The site on this target, a PqqD family protein from a Flavobacteriaceae bacterium, mixes acid and oil. Its largely helical surface carries many aspartates and glutamates, with aliphatic and aromatic side chains set among them. A binder has to cover the nonpolar patches while leaving the neighbouring carboxylates either hydrated or paired with a partner.

The target sequence, possibly a single domain of the protein: MNKITKIKITKEEYKNISKYTAIPIGIVFLEEKKGCYLQGNKEDFEKLLDKLSNYFVEHGTDKKEEINAIGYNIERLIDKLSIIYDEN

The starting binder, a nanobody (VHH): QVQLQESGGGLVQAGGSLRLSCAVSGIIRSHRLLYWYRQAPGKQRELVAIISLDGSTGYADSAKGRFTISRDNTKNTVYLQMDNLKPEDTAVYYCNALHRRRHYWGQGTQVTVSS

This is the structural model for those sequences.
Amino acid sequence: MNKITKIKITKEEYKNISKYTAIPIGIVFLEEKKGCYLQGNKEDFEKLLDKLSNYFVEHGTDKKEEINAIGYNIERLIDKLSIIYDEN
Amino acid sequence: QVQLQESGGGLVQAGGSLRLSCAVSGIIRSHRLLYWYRQAPGKQRELVAIISLDGSTGYADSAKGRFTISRDNTKNTVYLQMDNLKPEDTAVYYCNALHRRRHYWGQGTQVTVSS
Repeated sequence: MNKITKIKITKEEYKNISKYTAIPIGIVFLEEKKGCYLQGNKEDFEKLLDKLSNYFVEHGTDKKEEINAIGYNIERLIDKLSIIYDEN
Repeated sequence: QVQLQESGGGLVQAGGSLRLSCAVSGIIRSHRLLYWYRQAPGKQRELVAIISLDGSTGYADSAKGRFTISRDNTKNTVYLQMDNLKPEDTAVYYCNALHRRRHYWGQGTQVTVSS
């Protein structure tokens, strides 16, 4: 069965994710004393990563063939959320 | 450590085609976005194409309709098919991956398009 993963994020990162895409229903935002987290299974995080990647492709570069601020934000989010693949 | 090695460059006549390959070491699934860049003499390095893990692609305006990025995750390889090449496509082409907040670059492969 799917493993539940808890990934630490900032409030700003959560706001950016929500601005870029709808968050899969199986991912829950948690606000705790030690910080903020996204919690869900690997399948739902893969869906979120796909949605962020698609937003990057559409909006993450300028017409001058450079990565823009949105693109850099998405790169950092993808890197952070990709810890789901560090298992083994 | 992420290592990338490009191949497939060379000299080609205008209108011709080349297929570039990039071998990516490590766990390619953690490289959800993979990139091709190029740099012509005296110019800044510029983005050419992007591919996501699920196969979604993006292209610079100069590459649209002529270049195709693809990836084979079982071979840890990303490709750039370049068709209808023009002299202005002459550049060193680099593949690139993001891993742990760093962009890792290959050594590059020279593409020279003669008129």

Numbering runs sequentially along each chain and follows no antibody scheme. All structures and binding outcomes here are computed, and none has been measured. Each variant is compared with the parent, meaning the best design up to that point.

## Variant 1: p.Arg32Asn

Following p.Arg32Asn in CDR1, the complex shows impaired predicted binding. The parent's Arg32 lies against target Leu49 and Ile78, forms a salt bridge with Asp50 and hydrogen-bonds to Tyr85. The variant has no reliable modelled pose, but a short, neutral asparagine presumably lacks the reach and charge for these jobs.

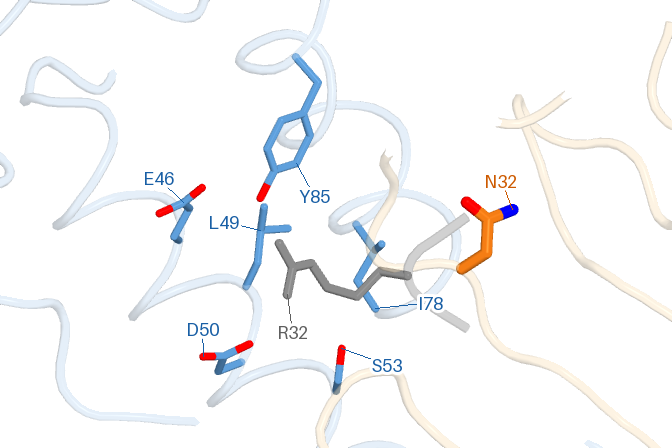
The p.Arg32Asn edit near target Leu49, Asp50, Ile78 and Tyr85, with the old side chain gray, the new one orange and target residues blue. Only one of the repeated predictions is pictured each time, with dashes for its possible hydrogen bonds; the description keeps to bonds found in a majority of the models.

## Variant 2: p.Ser52Phe

With p.Ser52Phe in CDR2, predicted affinity falls. Ser52 only grazes target Ser53 and Asn54, and the phenylalanine variant cannot be placed with confidence. A residue that makes little contact may still occupy a tight space, and a ring may simply be too big here.

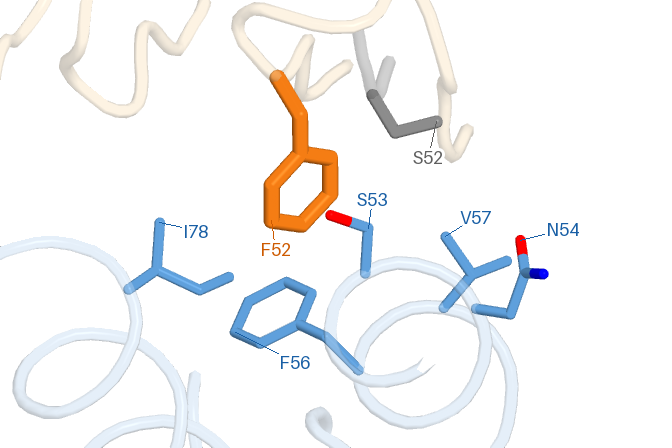
The p.Ser52Phe edit with target Ser53, Asn54, Phe56 and Val57.

## Variant 3: p.Leu33Arg

The short version for p.Leu33Arg in CDR1: likely worse binding. Leu33 rests on target Phe56 and Ile78, and no dependable pose emerges with arginine. Although the site is acidic overall, this patch is nonpolar, so it probably offers a charged group little in return for shedding its water.

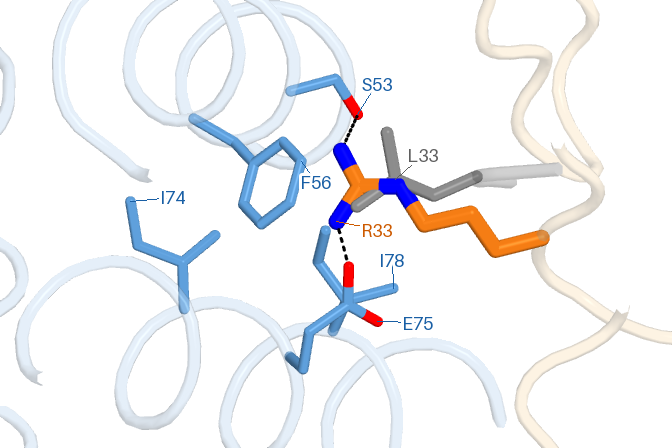
The p.Leu33Arg edit with target Phe56, Glu75 and Ile78.

## Variant 4: p.Leu98Lys

After p.Leu98Lys in CDR3, affinity will probably stay put. Leu98 sits against target Glu75 and Asp79, and lysine forms salt bridges with both. However, binder Arg32 loses touch with Ile78, and the hydrogen bonds from the Arg100 backbone to Asp79 and from His103 to Glu75 disappear. Gains and losses seem to cancel, and the parent is retained.

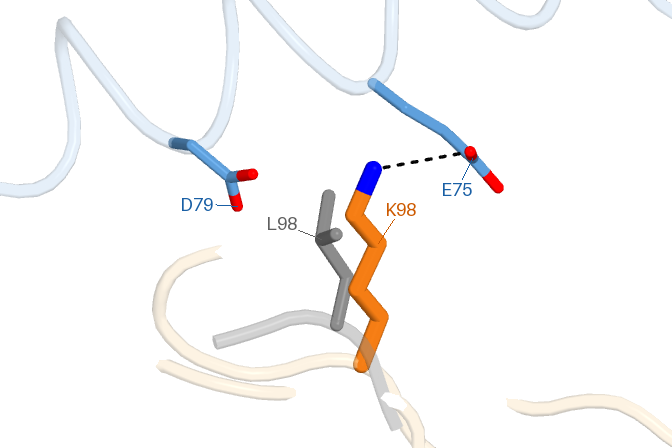
The p.Leu98Lys edit with target Glu75 and Asp79.

## Variant 5: p.Arg32Leu

Following p.Arg32Leu, modelled binding is impaired, and the pose becomes uncertain. Leucine could in principle cover target Leu49 and Ile78, but it has nothing to offer Asp50 or the Tyr85 hydroxyl. Nonpolar contact alone appears insufficient at this CDR1 position.

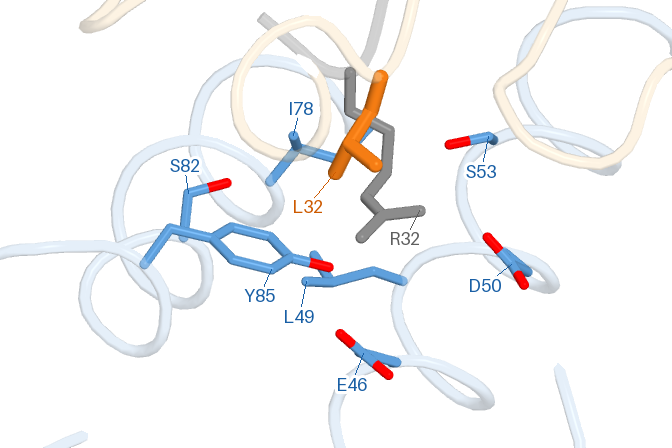
The p.Arg32Leu edit with target Leu49, Asp50, Ile78 and Tyr85.

## Variant 6: p.Arg32Met

With p.Arg32Met, computed affinity falls, again without a trustworthy pose. Methionine is a fair mimic of arginine's long, flexible stem, but it lacks the guanidinium tip. That points to the tip, with its bonds to target Asp50 and Tyr85, as an important part of the residue.

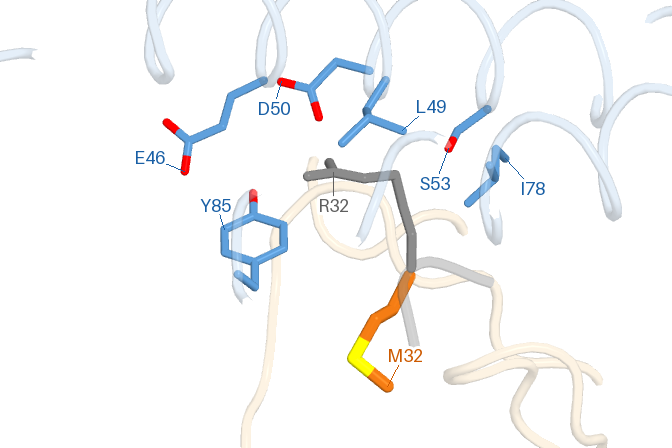
The p.Arg32Met edit with target Glu46, Leu49, Asp50 and Tyr85.

## Variant 7: p.Ser30Thr

For p.Ser30Thr in CDR1, the prediction is essentially no change. Ser30 brushes target Ser82 and Tyr85, while threonine makes no consistent contact. Little seems to depend on this small difference at the margin of the interface, and the edit is not kept.

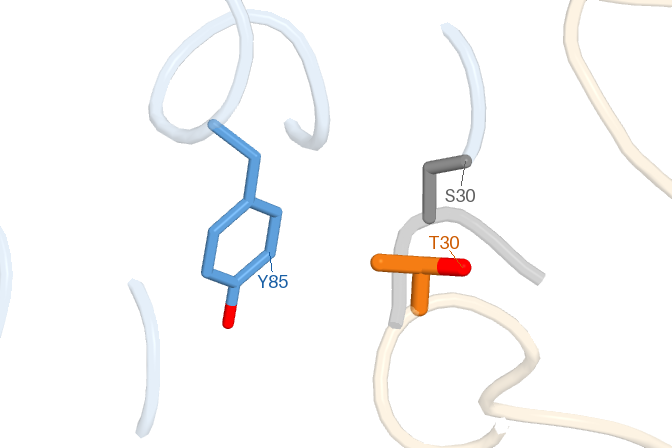
The p.Ser30Thr edit with target Tyr85.

## Variant 8: p.Leu33Val

After p.Leu33Val, affinity will probably decrease. No convincing pose is found to compare with leucine's contacts on target Phe56 and Ile78. Valine is nonpolar too, but it is shorter and branches closer to the backbone. Taken with the arginine variant, this suggests that the patch selects for shape as well as hydrophobicity.

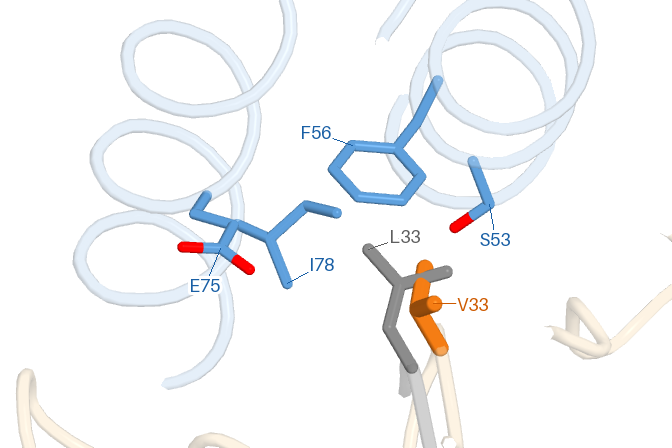
The p.Leu33Val edit with target Phe56 and Ile78.

## Variant 9: p.Leu98Tyr

Following p.Leu98Tyr, the complex shows improved predicted binding. Tyrosine lies against target Glu75 and Asp79, as leucine does, and binder Tyr35 gains contact with Ile67. The broad ring may cover this stretch of helix more fully. Since lysine's salt bridges bring no net gain here, fit may matter more than charge. This variant becomes the parent.

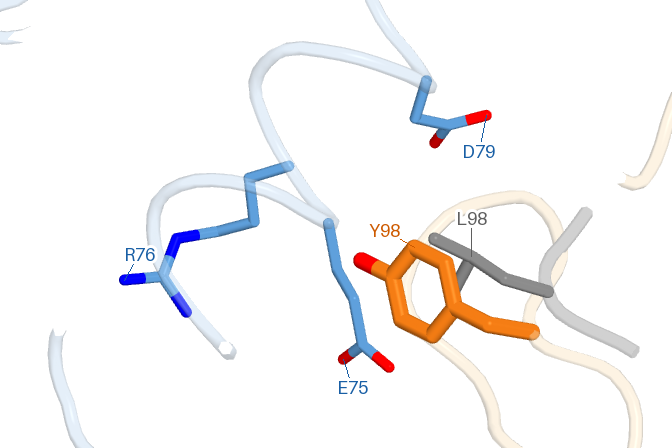
The p.Leu98Tyr edit with target Glu75, Arg76 and Asp79.

## Variant 10: p.Arg101Ser

With p.Arg101Ser in CDR3, predicted affinity stays about where it was. Residue 101 hydrogen-bonds to target Asp79 through its backbone, and that bond survives the swap. Serine adds a side-chain bond to the same aspartate, perhaps offsetting the lost charge. The parent keeps Arg101.

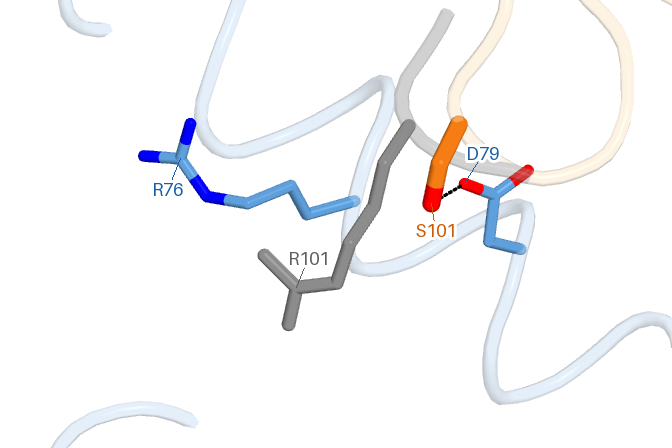
The p.Arg101Ser edit with target Arg76 and Asp79.

## Variant 11: p.Asp54Lys

The short version for p.Asp54Lys in CDR2: likely much worse binding. Binder Asp54 sits close to target Asp50, so reversing its charge looks sensible on paper. In the model, though, the binder shifts, and Lys54 merely skims Tyr85.

Binder Leu47, Ile50 and His103 find new contacts with Phe56, Val57 and Ile67, respectively, but Arg32 loses its hold on Leu49, Asp50 and Tyr85. That loss plausibly outweighs any relief of repulsion.

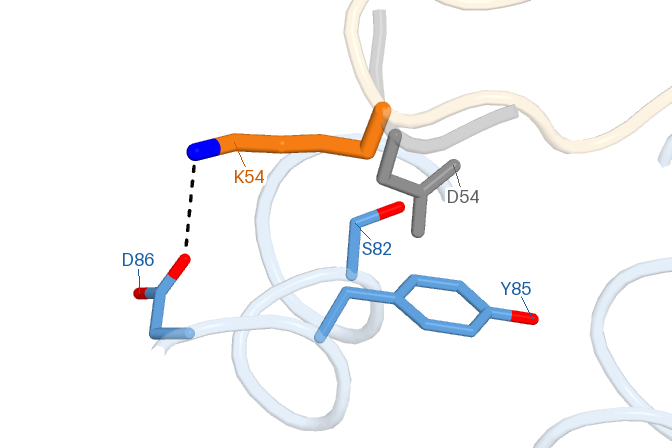
The p.Asp54Lys edit with target Ser82, Tyr85 and Asp86, with the old binder laid onto the new pose.

## Variant 12: p.Arg32His

After p.Arg32His, affinity will probably decrease sharply. Histidine still touches target Leu49, but the Asp50 salt bridge and Tyr85 hydrogen bond are gone, as expected for a shorter, mostly neutral side chain. Farther away, binder Tyr35 loses contact with Ile67 and Leu47 no longer rests on Glu65, suggesting that Arg32 helps seat the whole binder.

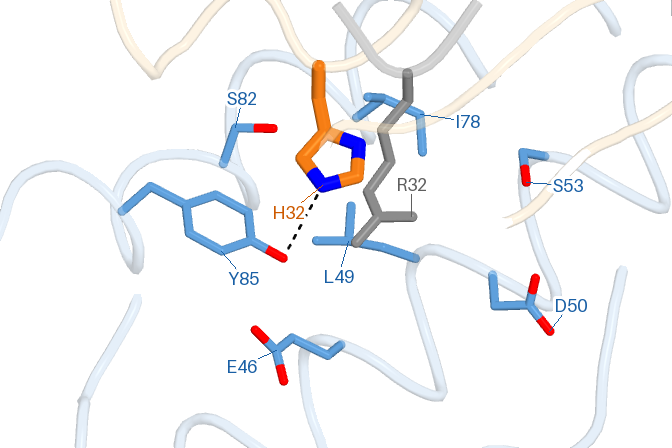
The p.Arg32His edit with target Leu49, Asp50 and Tyr85.

## Variant 13: p.Tyr35Asn

Following p.Tyr35Asn in CDR1, predicted binding is severely impaired. Tyr35 lays its ring against target Phe56 and Ile67 and hydrogen-bonds to Glu75, which suits the site's mixed chemistry. The variant yields no reliable pose. Asparagine can form hydrogen bonds, but it probably cannot span this distance or replace the ring's surface.

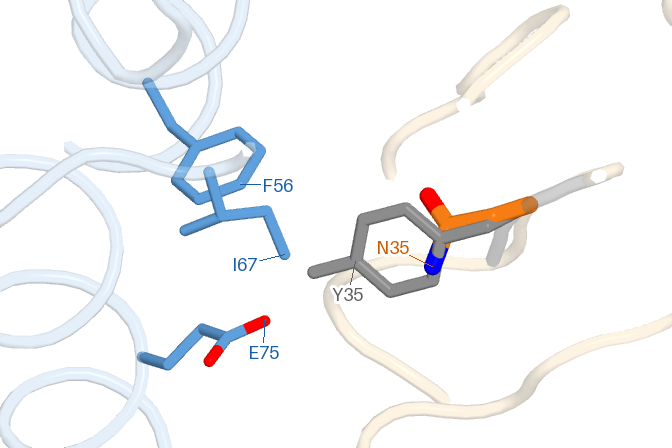
The p.Tyr35Asn edit with target Phe56, Ile67 and Glu75, with the variant laid onto the earlier design's pose.

## Variant 14: p.Arg32Gln

With p.Arg32Gln, computed affinity falls. Glutamine maintains none of arginine's contacts with target Leu49, Asp50 or Tyr85. The binder's framework also loosens from Glu65, losing the Leu47 backbone hydrogen bond and the Ala60 contact. A fairly long polar side chain without the charge seems inadequate as well.

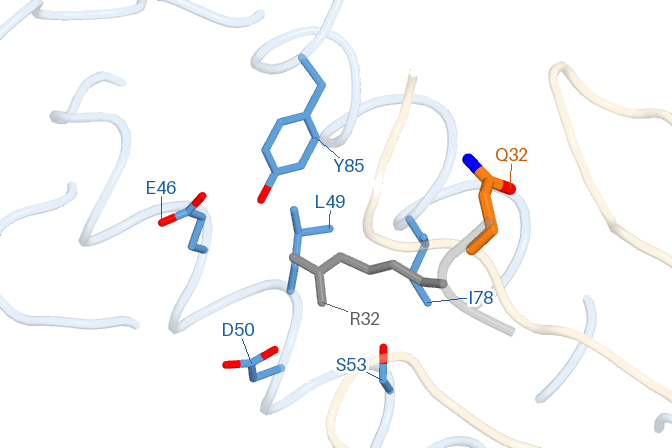
The p.Arg32Gln edit with target Leu49, Asp50 and Tyr85.

## Variant 15: p.His99Arg

For p.His99Arg in CDR3, the prediction is better binding. Both side chains make only glancing contact with target Asp79, and binder Leu47 loses a contact with Thr61, so the contacts do not explain the gain. Longer-range attraction to the acidic surface is one possibility. The new parent carries Tyr98 and Arg99.

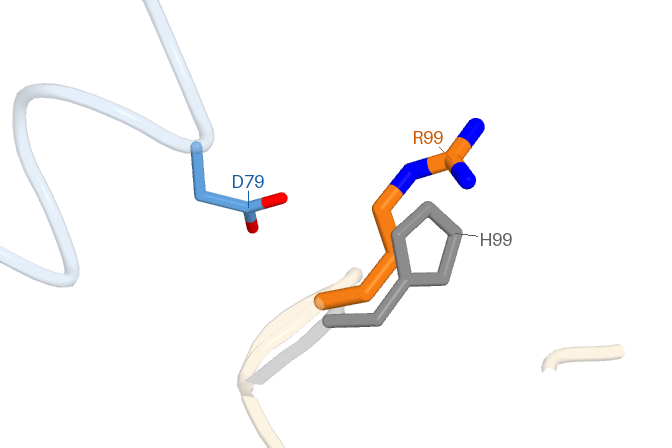
The p.His99Arg edit with target Asp79.

## Variant 16: p.Ile50His

After p.Ile50His in CDR2, affinity will probably increase. Isoleucine contacts target Phe56. Histidine keeps that contact, extends to Val57 and hydrogen-bonds to Glu65, so a polar ring seems well suited to this boundary between nonpolar and acidic surface.

Elsewhere, binder Ile27 meets Tyr85 and Arg32 bonds to the backbone of Glu46, while Ser56 gives up its hydrogen bond to Asn54. His50 joins Tyr98 and Arg99 in the parent.

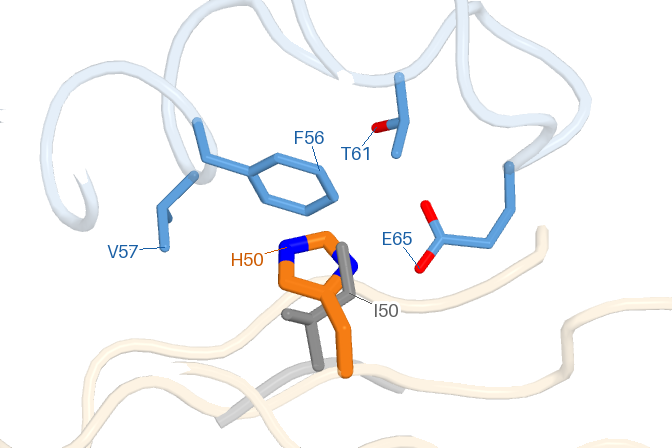
The p.Ile50His edit with target Phe56, Val57, Thr61 and Glu65.

## Variant 17: p.Arg32Asn

Following p.Arg32Asn on this parent, predicted binding is greatly impaired, and no credible pose remains. Here arginine engages the target's Glu46 backbone along with Leu49, Asp50, Ile78 and Tyr85. The improvements elsewhere apparently cannot make up for removing it.

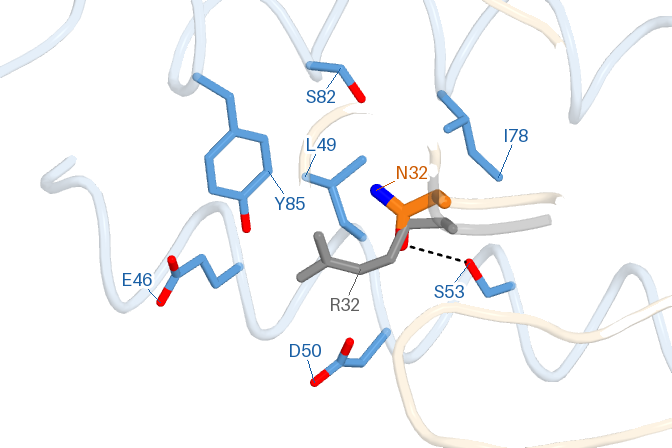
The p.Arg32Asn edit with target Glu46, Leu49, Asp50, Ile78 and Tyr85.

## The resulting design

The best design overall is variant 16, which combines p.Ile50His, p.Leu98Tyr and p.His99Arg: QVQLQESGGGLVQAGGSLRLSCAVSGIIRSHRLLYWYRQAPGKQRELVAHISLDGSTGYADSAKGRFTISRDNTKNTVYLQMDNLKPEDTAVYYCNAYRRRRHYWGQGTQVTVSS

Its predicted binding is far better than the starting binder's, although the modelled interface is only moderately confident. In this model, binder Arg99 forms salt bridges with target Asp79 and Asp86 and a hydrogen bond to the Ser82 backbone, none of which appears when the edit is first made.

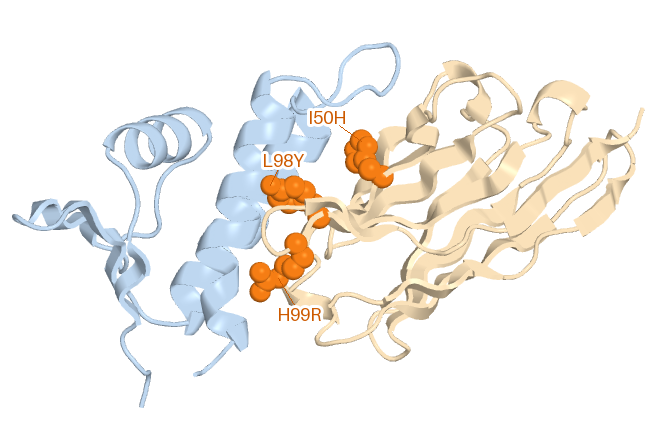
The whole final complex, with the target pale blue, the binder pale orange and side chains that differ from the start shown as orange spheres.

## What this target wants

The predictions favor a binder anchored through CDR1. Position 32 calls for arginine, which combines nonpolar contact on target Leu49 and Ile78 with polar bonds to Asp50 and Tyr85. Every replacement tried there fares worse. Position 33 favors leucine's size and hydrophobicity against Phe56 and Ile78, and position 35 favors tyrosine, with its ring on Phe56 and Ile67 and its hydroxyl toward Glu75.

Around that core, the models favor rings with polar groups: binder His50 by target Phe56, Val57 and Glu65, and binder Tyr98 along Glu75, Arg76 and Asp79. Arginine at binder position 99 suits the acidic surface near Asp79 and Asp86. Positions 30 and 101 tolerate the small polar replacements tried.

The predictions argue against shortening binder residues 32, 33 or 35, putting a bulky ring at 52, or adding positive charge merely because the target is acidic. Arginine at 33 and lysine at 54 both weaken predicted binding, and lysine at 98 gains nothing. Added charge appears to help only where it leaves the existing fit intact.